Engineer: The target is 5-hydroxyisourate hydrolase: MNTLSSHVLDTTAGAPASGIAITLTSPNGKRYEGETDEDGRCKTWGVERLAAGTYSLRFHCEEYLLFHHGKSFYPFVDIHFILEEDGGHYHVPLLISPFGFSSYRGS

The starting nanobody is: QVQLVESGGALVQPGGSLRLSCAASGFTIRKYLTRWYRQAPGKEREWVAGMLPNSIETSYEDSVKGRFTISRDDARNTVYLQMNSLKPEDTAVYYCNVKADGYYWGQGTQVTVSS

How does it sit?

Analyst: All structures and binding changes here are computed, not measured. With each chain numbered sequentially, the nanobody covers a mostly helical target patch, E62 to G70. Binder L33, R35 and L52 gather around the target's hydrophobic L66 and F67. Binder S59 and Y37 hydrogen-bond to the target backbone at F67 and G70, respectively. Binder W47 lies against target H68, H69 and G70, P53 meets target E63, and K99 forms a salt bridge with target E62.

Engineer: What is the impact of the binder mutations G50L and Y103W?

Analyst: Predicted binding strength drops sharply. Originally, G50 in CDR2 grazes target F67, and Y103 in CDR3 grazes target E62 and L66. Both replacements are larger and may crowd the interface, but the candidate has no reliable pose to show it.

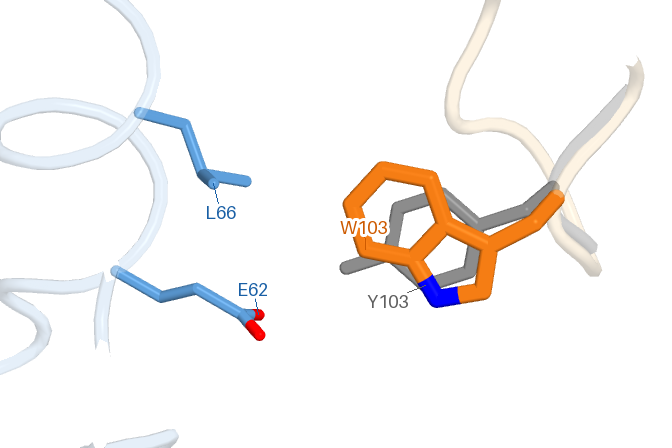
Y103W overlaid on the parent pose, with the old side chain gray, the new one orange, and target E62 and L66 blue. Only one of the repeated predictions is pictured each time, with dashes for its possible hydrogen bonds; only those that persist from model to model count as bonds in the text.

Engineer: Does I56N with K99S damage the interface?

Analyst: No, binding is predicted to benefit, and this becomes the parent sequence. Position 56 makes no lasting contact either way. Serine 99 gives up the salt bridge, while Y103 now hydrogen-bonds to target E62 and rests on L66. That may compensate, though neither mutation can be credited alone.

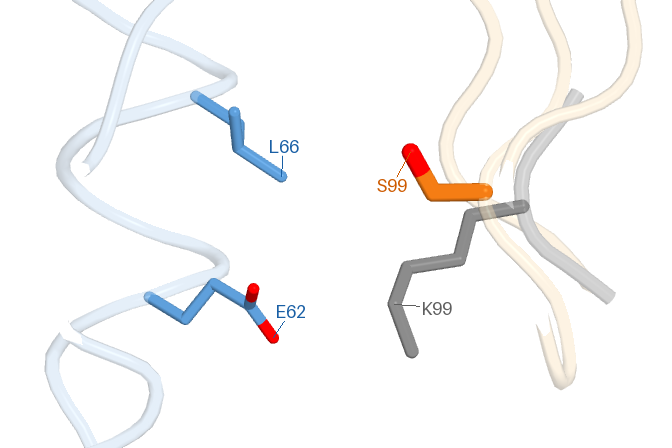
K99S beside target E62 and L66.

Engineer: Would switching to L33Y, L52Y, S59N and S99R improve our hit?

Analyst: No, it is a large predicted setback, with no dependable pose. Both leucines sit against target E63 and F67, where tyrosines may be too bulky, and replacing S59 puts its bond to the target backbone at risk.

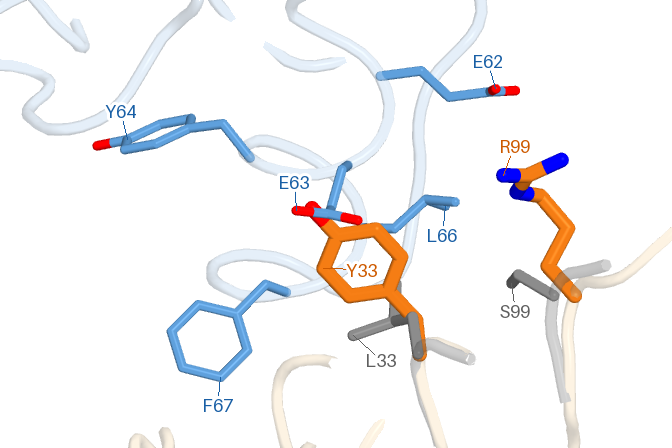
L33Y and S99R overlaid on the parent pose, near target E62, E63, L66 and F67.

Engineer: I only have budget for improvements. Does L33I, R35T, L52P and E57D qualify?

Analyst: It doesn't; predicted binding falls steeply, and placement is uncertain. All four original residues touch target L66 or F67, so shorter or differently branched side chains may leave that pair poorly covered.

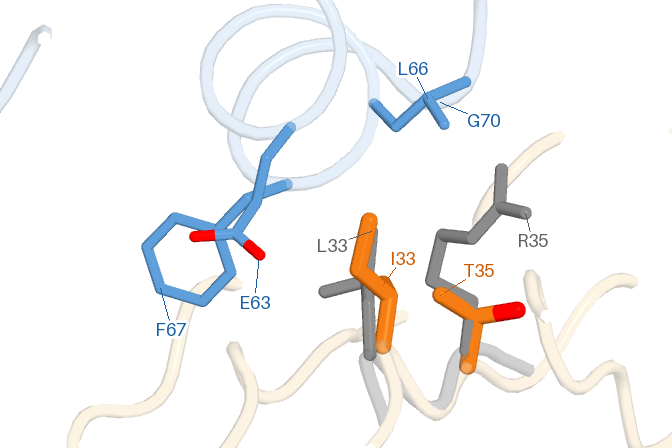
L33I and R35T overlaid on the parent pose, near target E63, L66 and F67.

Engineer: Is the candidate with G50E, P53R, T58V and Y103A a poorer binder than the parent sequence?

Analyst: Yes, it is predicted to be much poorer, with no settled pose. It replaces the proline touching target E63 and the tyrosine bonded to E62. Glutamate 50 could also put a charge beside the target's nonpolar F67.

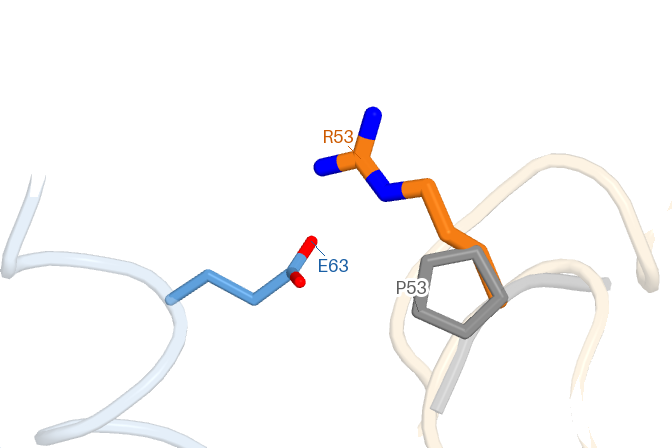
P53R overlaid on the parent pose, near target E63.

Engineer: How do L52I, P53S, E57Y and S99I affect binding strength?

Analyst: It is predicted to decrease greatly. In the parent sequence, L52, P53 and E57 fit CDR2 around target E63 and F67. Reshaping all three may spoil that fit, though the new contacts cannot be assigned.

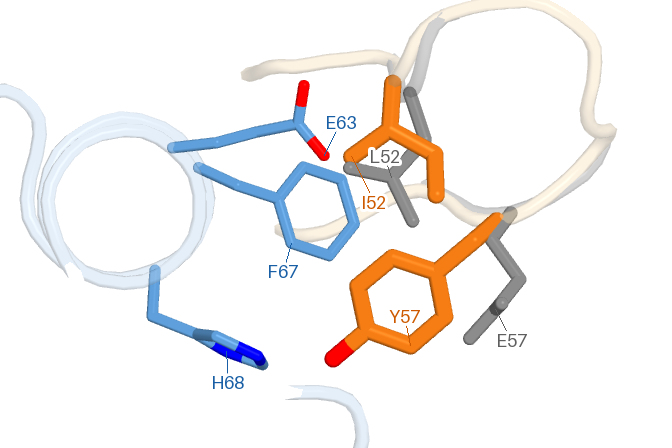
L52I and E57Y overlaid on the parent pose, near target E63, F67 and H68.

Engineer: Can you tell me whether R35L harms the interface?

Analyst: It is expected to help binding, and it joins the parent sequence. Both side chains at this CDR1 position contact target L66, but leucine probably suits that hydrophobic neighbor better because it has no charge to bury. The gain comes despite Y103 losing its packing against target L66.

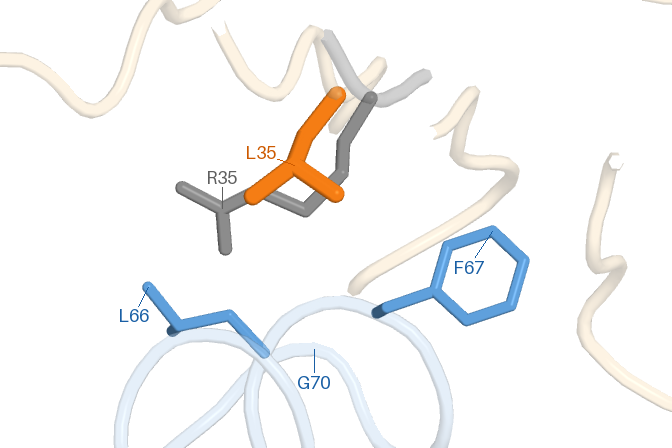
R35L beside target L66, F67 and G70.

Engineer: Would adopting G50Q, L52I, E57D and S99Q be an improvement?

Analyst: No, a major setback is predicted, and no convincing pose emerges. G50, L52 and E57 all border target F67. Adding bulk at 50 while reshaping the other two may disrupt the space for that ring.

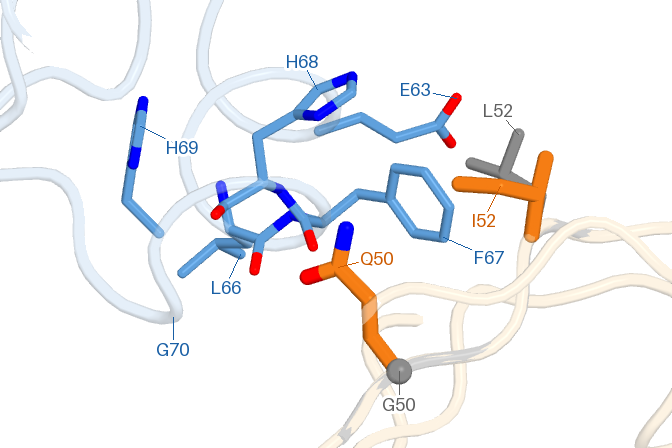
L52I and G50Q overlaid on the parent pose, near target E63, L66, F67 and H68.

Engineer: Does L35G, P53I, S59K and Y103W earn a place in the budget?

Analyst: It doesn't; computed binding goes far down, leaving the pose unresolved. Glycine removes the side chain that meets target L66, and the other mutations replace the partners of target E63, F67 and E62. Any could contribute.

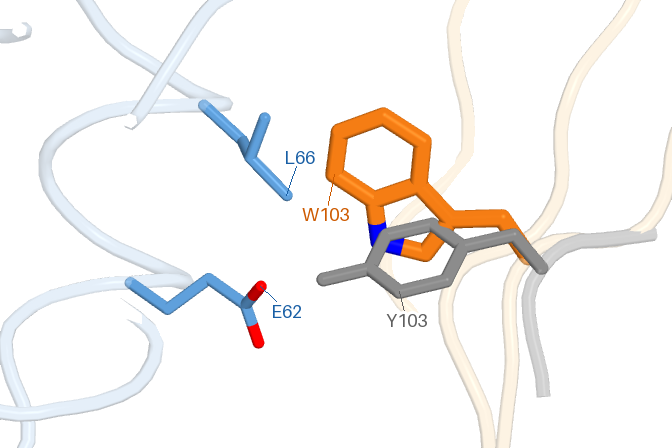
Y103W overlaid on the parent pose, near target E62 and L66.

Engineer: Do L33M, E57W, T58V and Y103K make a weaker binder?

Analyst: Yes, a far weaker one in the predictions. M33 keeps leucine's contacts, and K103 turns the hydrogen bond with target E62 into a salt bridge. However, W57 only brushes target F67, and P53 loses its packing against target E63. Those losses may outweigh the new charge pair.

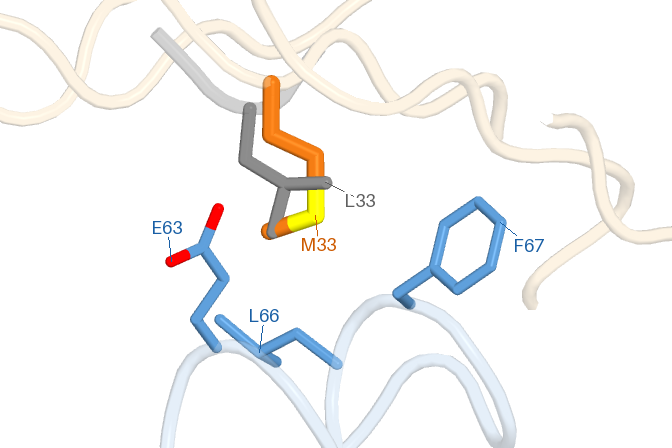
L33M beside target E63, L66 and F67.

Engineer: Identify the impact of L52V, P53M, T58M and Y103R.

Analyst: Modelled binding strength decreases markedly. V52 still meets target F67, and R103 gains a salt bridge to target E62 plus contact with L66. But M53 loses proline's contact with target E63, again suggesting that a salt bridge cannot replace a well-fitted CDR2.

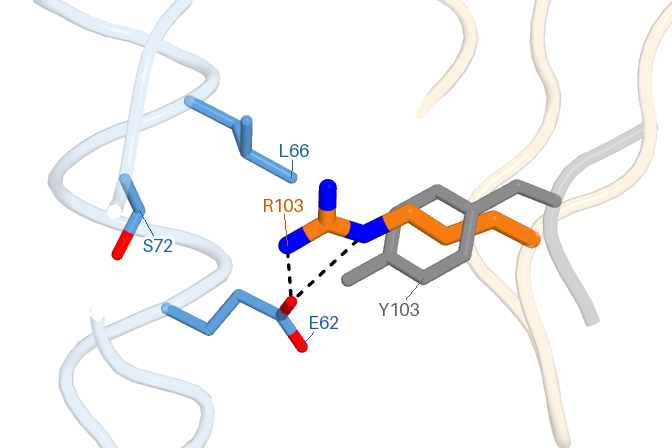
Y103R beside target E62, L66 and S72.

Engineer: Does S59P with Y103W hurt the interface?

Analyst: Yes, binding is predicted to suffer badly, with no trustworthy pose. Proline cannot donate a hydrogen bond to the backbone of target F67 as serine can, and tryptophan lacks tyrosine's hydroxyl for target E62. Their effects cannot be separated here.

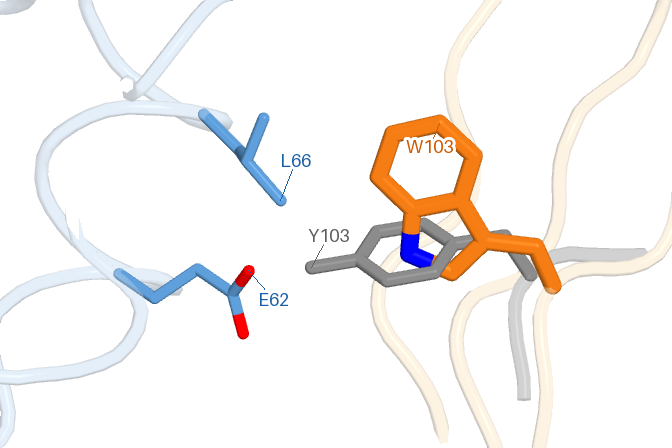
Y103W overlaid on the parent pose, beside target E62 and L66.

Engineer: Would swapping in Y103H alone improve our hit?

Analyst: No, it is predicted to be a lateral change, so the parent sequence stays. Histidine only skims target E62 and L66, suggesting that tyrosine's hydrogen bond adds little.

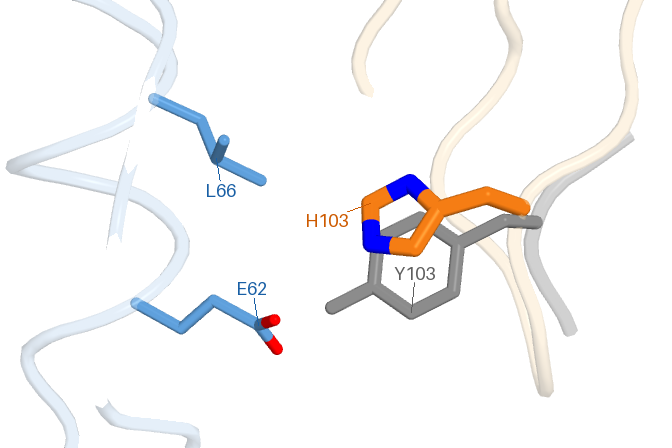
Y103H beside target E62 and L66.

Engineer: Does Y103D qualify for the budget?

Analyst: It doesn't; predicted binding is about flat. Aspartate loses the bond to target E62 and makes no stable contact, so this position seems dispensable in the parent sequence.

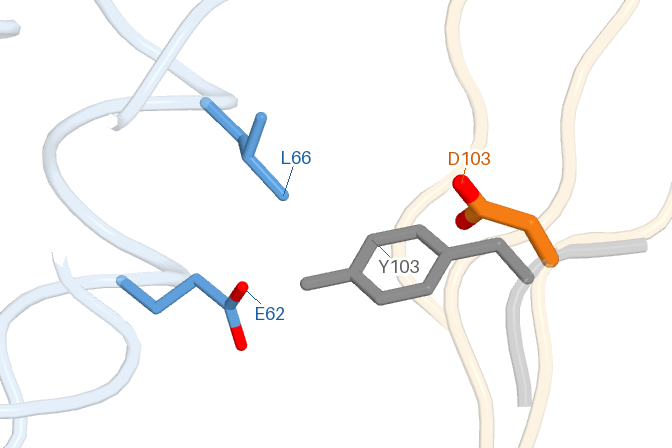
Y103D beside target E62 and L66.

Engineer: Is the L35T, G50L, T58V and S59N candidate a poorer binder?

Analyst: Yes, it is predicted to be far poorer and cannot be placed reliably. Threonine offers target L66 less hydrophobic surface than leucine, while larger residues at 50 and 59 may crowd target F67.

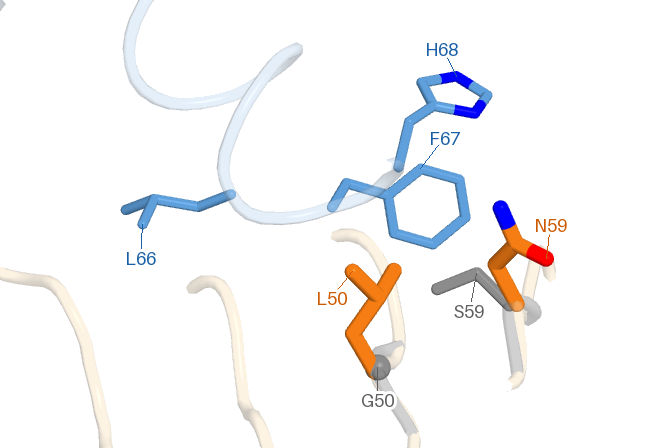
S59N and G50L overlaid on the parent pose, near target L66, F67 and H68.

Engineer: What do P53N and S99D do to binding strength?

Analyst: It falls heavily in the predictions. N53 retains only a faint contact with target E63. D99 packs against target L66 more than serine does, but brings a negative charge close to target E62, which probably repels it.

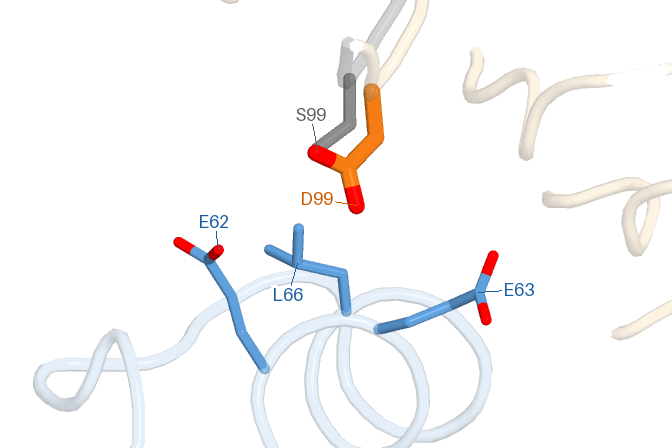
S99D beside target E62, E63 and L66.

Engineer: Do L35R, S55T, S99K and G102R damage the interface?

Analyst: Yes, binding is expected to suffer greatly. K99 regains its salt bridge to target E62, but L33 and P53 both stop packing against target E63. Positions 55 and 102 have no steady contact before or after. Undoing the favorable R35L is a plausible contributor.

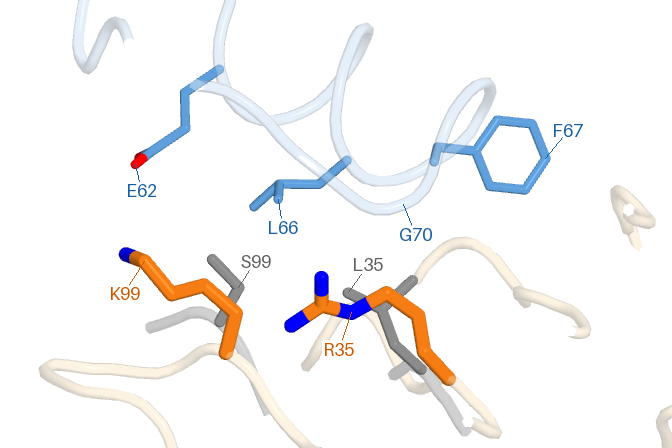
L35R and S99K beside target E62, L66, F67 and G70.

Engineer: Would moving to N56D, E57K, S99K and Y103H improve our hit?

Analyst: Yes, an improvement is predicted, and this becomes the parent sequence. K99 restores the salt bridge to target E62 and packs against L66, this time with binder L35 present. H103 trades the bond to target E62 for contact with L66. K57 loosens the contact with target F67, and D56 stays off the target. The charge pair and extra packing may explain the gain, but no mutation is isolated.

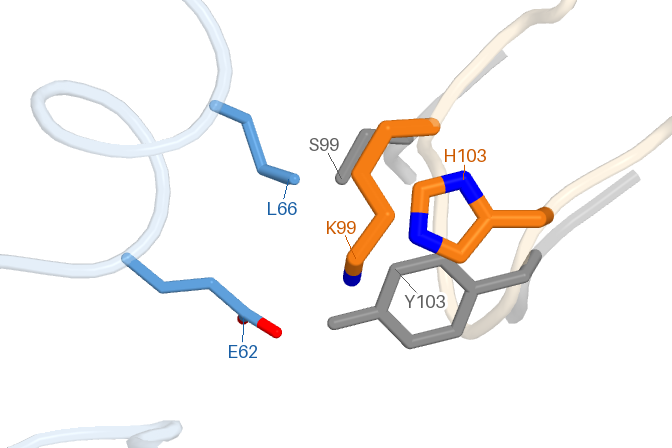
S99K and Y103H beside target E62 and L66.

Engineer: Which design is best overall?

Analyst: That candidate, which differs from the start by R35L, I56D, E57K and Y103H. It is predicted to bind far better than the starting design, with a confidently modelled interface: QVQLVESGGALVQPGGSLRLSCAASGFTIRKYLTLWYRQAPGKEREWVAGMLPNSDKTSYEDSVKGRFTISRDDARNTVYLQMNSLKPEDTAVYYCNVKADGHYWGQGTQVTVSS

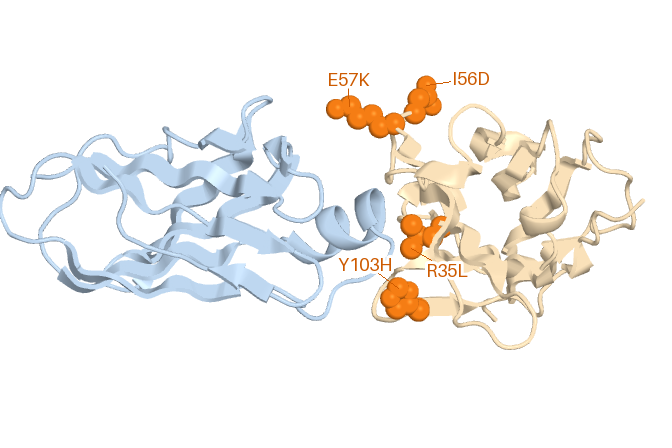
The final complex, with the target pale blue, the binder pale orange, and side chains that differ from the start as orange spheres.

Engineer: What does this target want from a binder?

Analyst: The predictions favor leucines at binder 33, 35 and 52 around target L66 and F67, with the clearest evidence at 35. They also favor P53 against target E63, glycine at 50, and S59 bonded to the target backbone. Every candidate altering 33, 50, 52, 53 or 59 fares much worse, though always with other mutations present. Framework Y37 and W47 cover the target's H68 to G70 end, but neither is varied.

At binder 99, lysine can pair with target E62, although serine also appears in improved designs. Position 103 tolerates histidine or aspartate. The predictions argue against bulk at 50, arginine at 35, probably a negative charge at 99, and any salt bridge that comes at the cost of packing around target E63 and F67.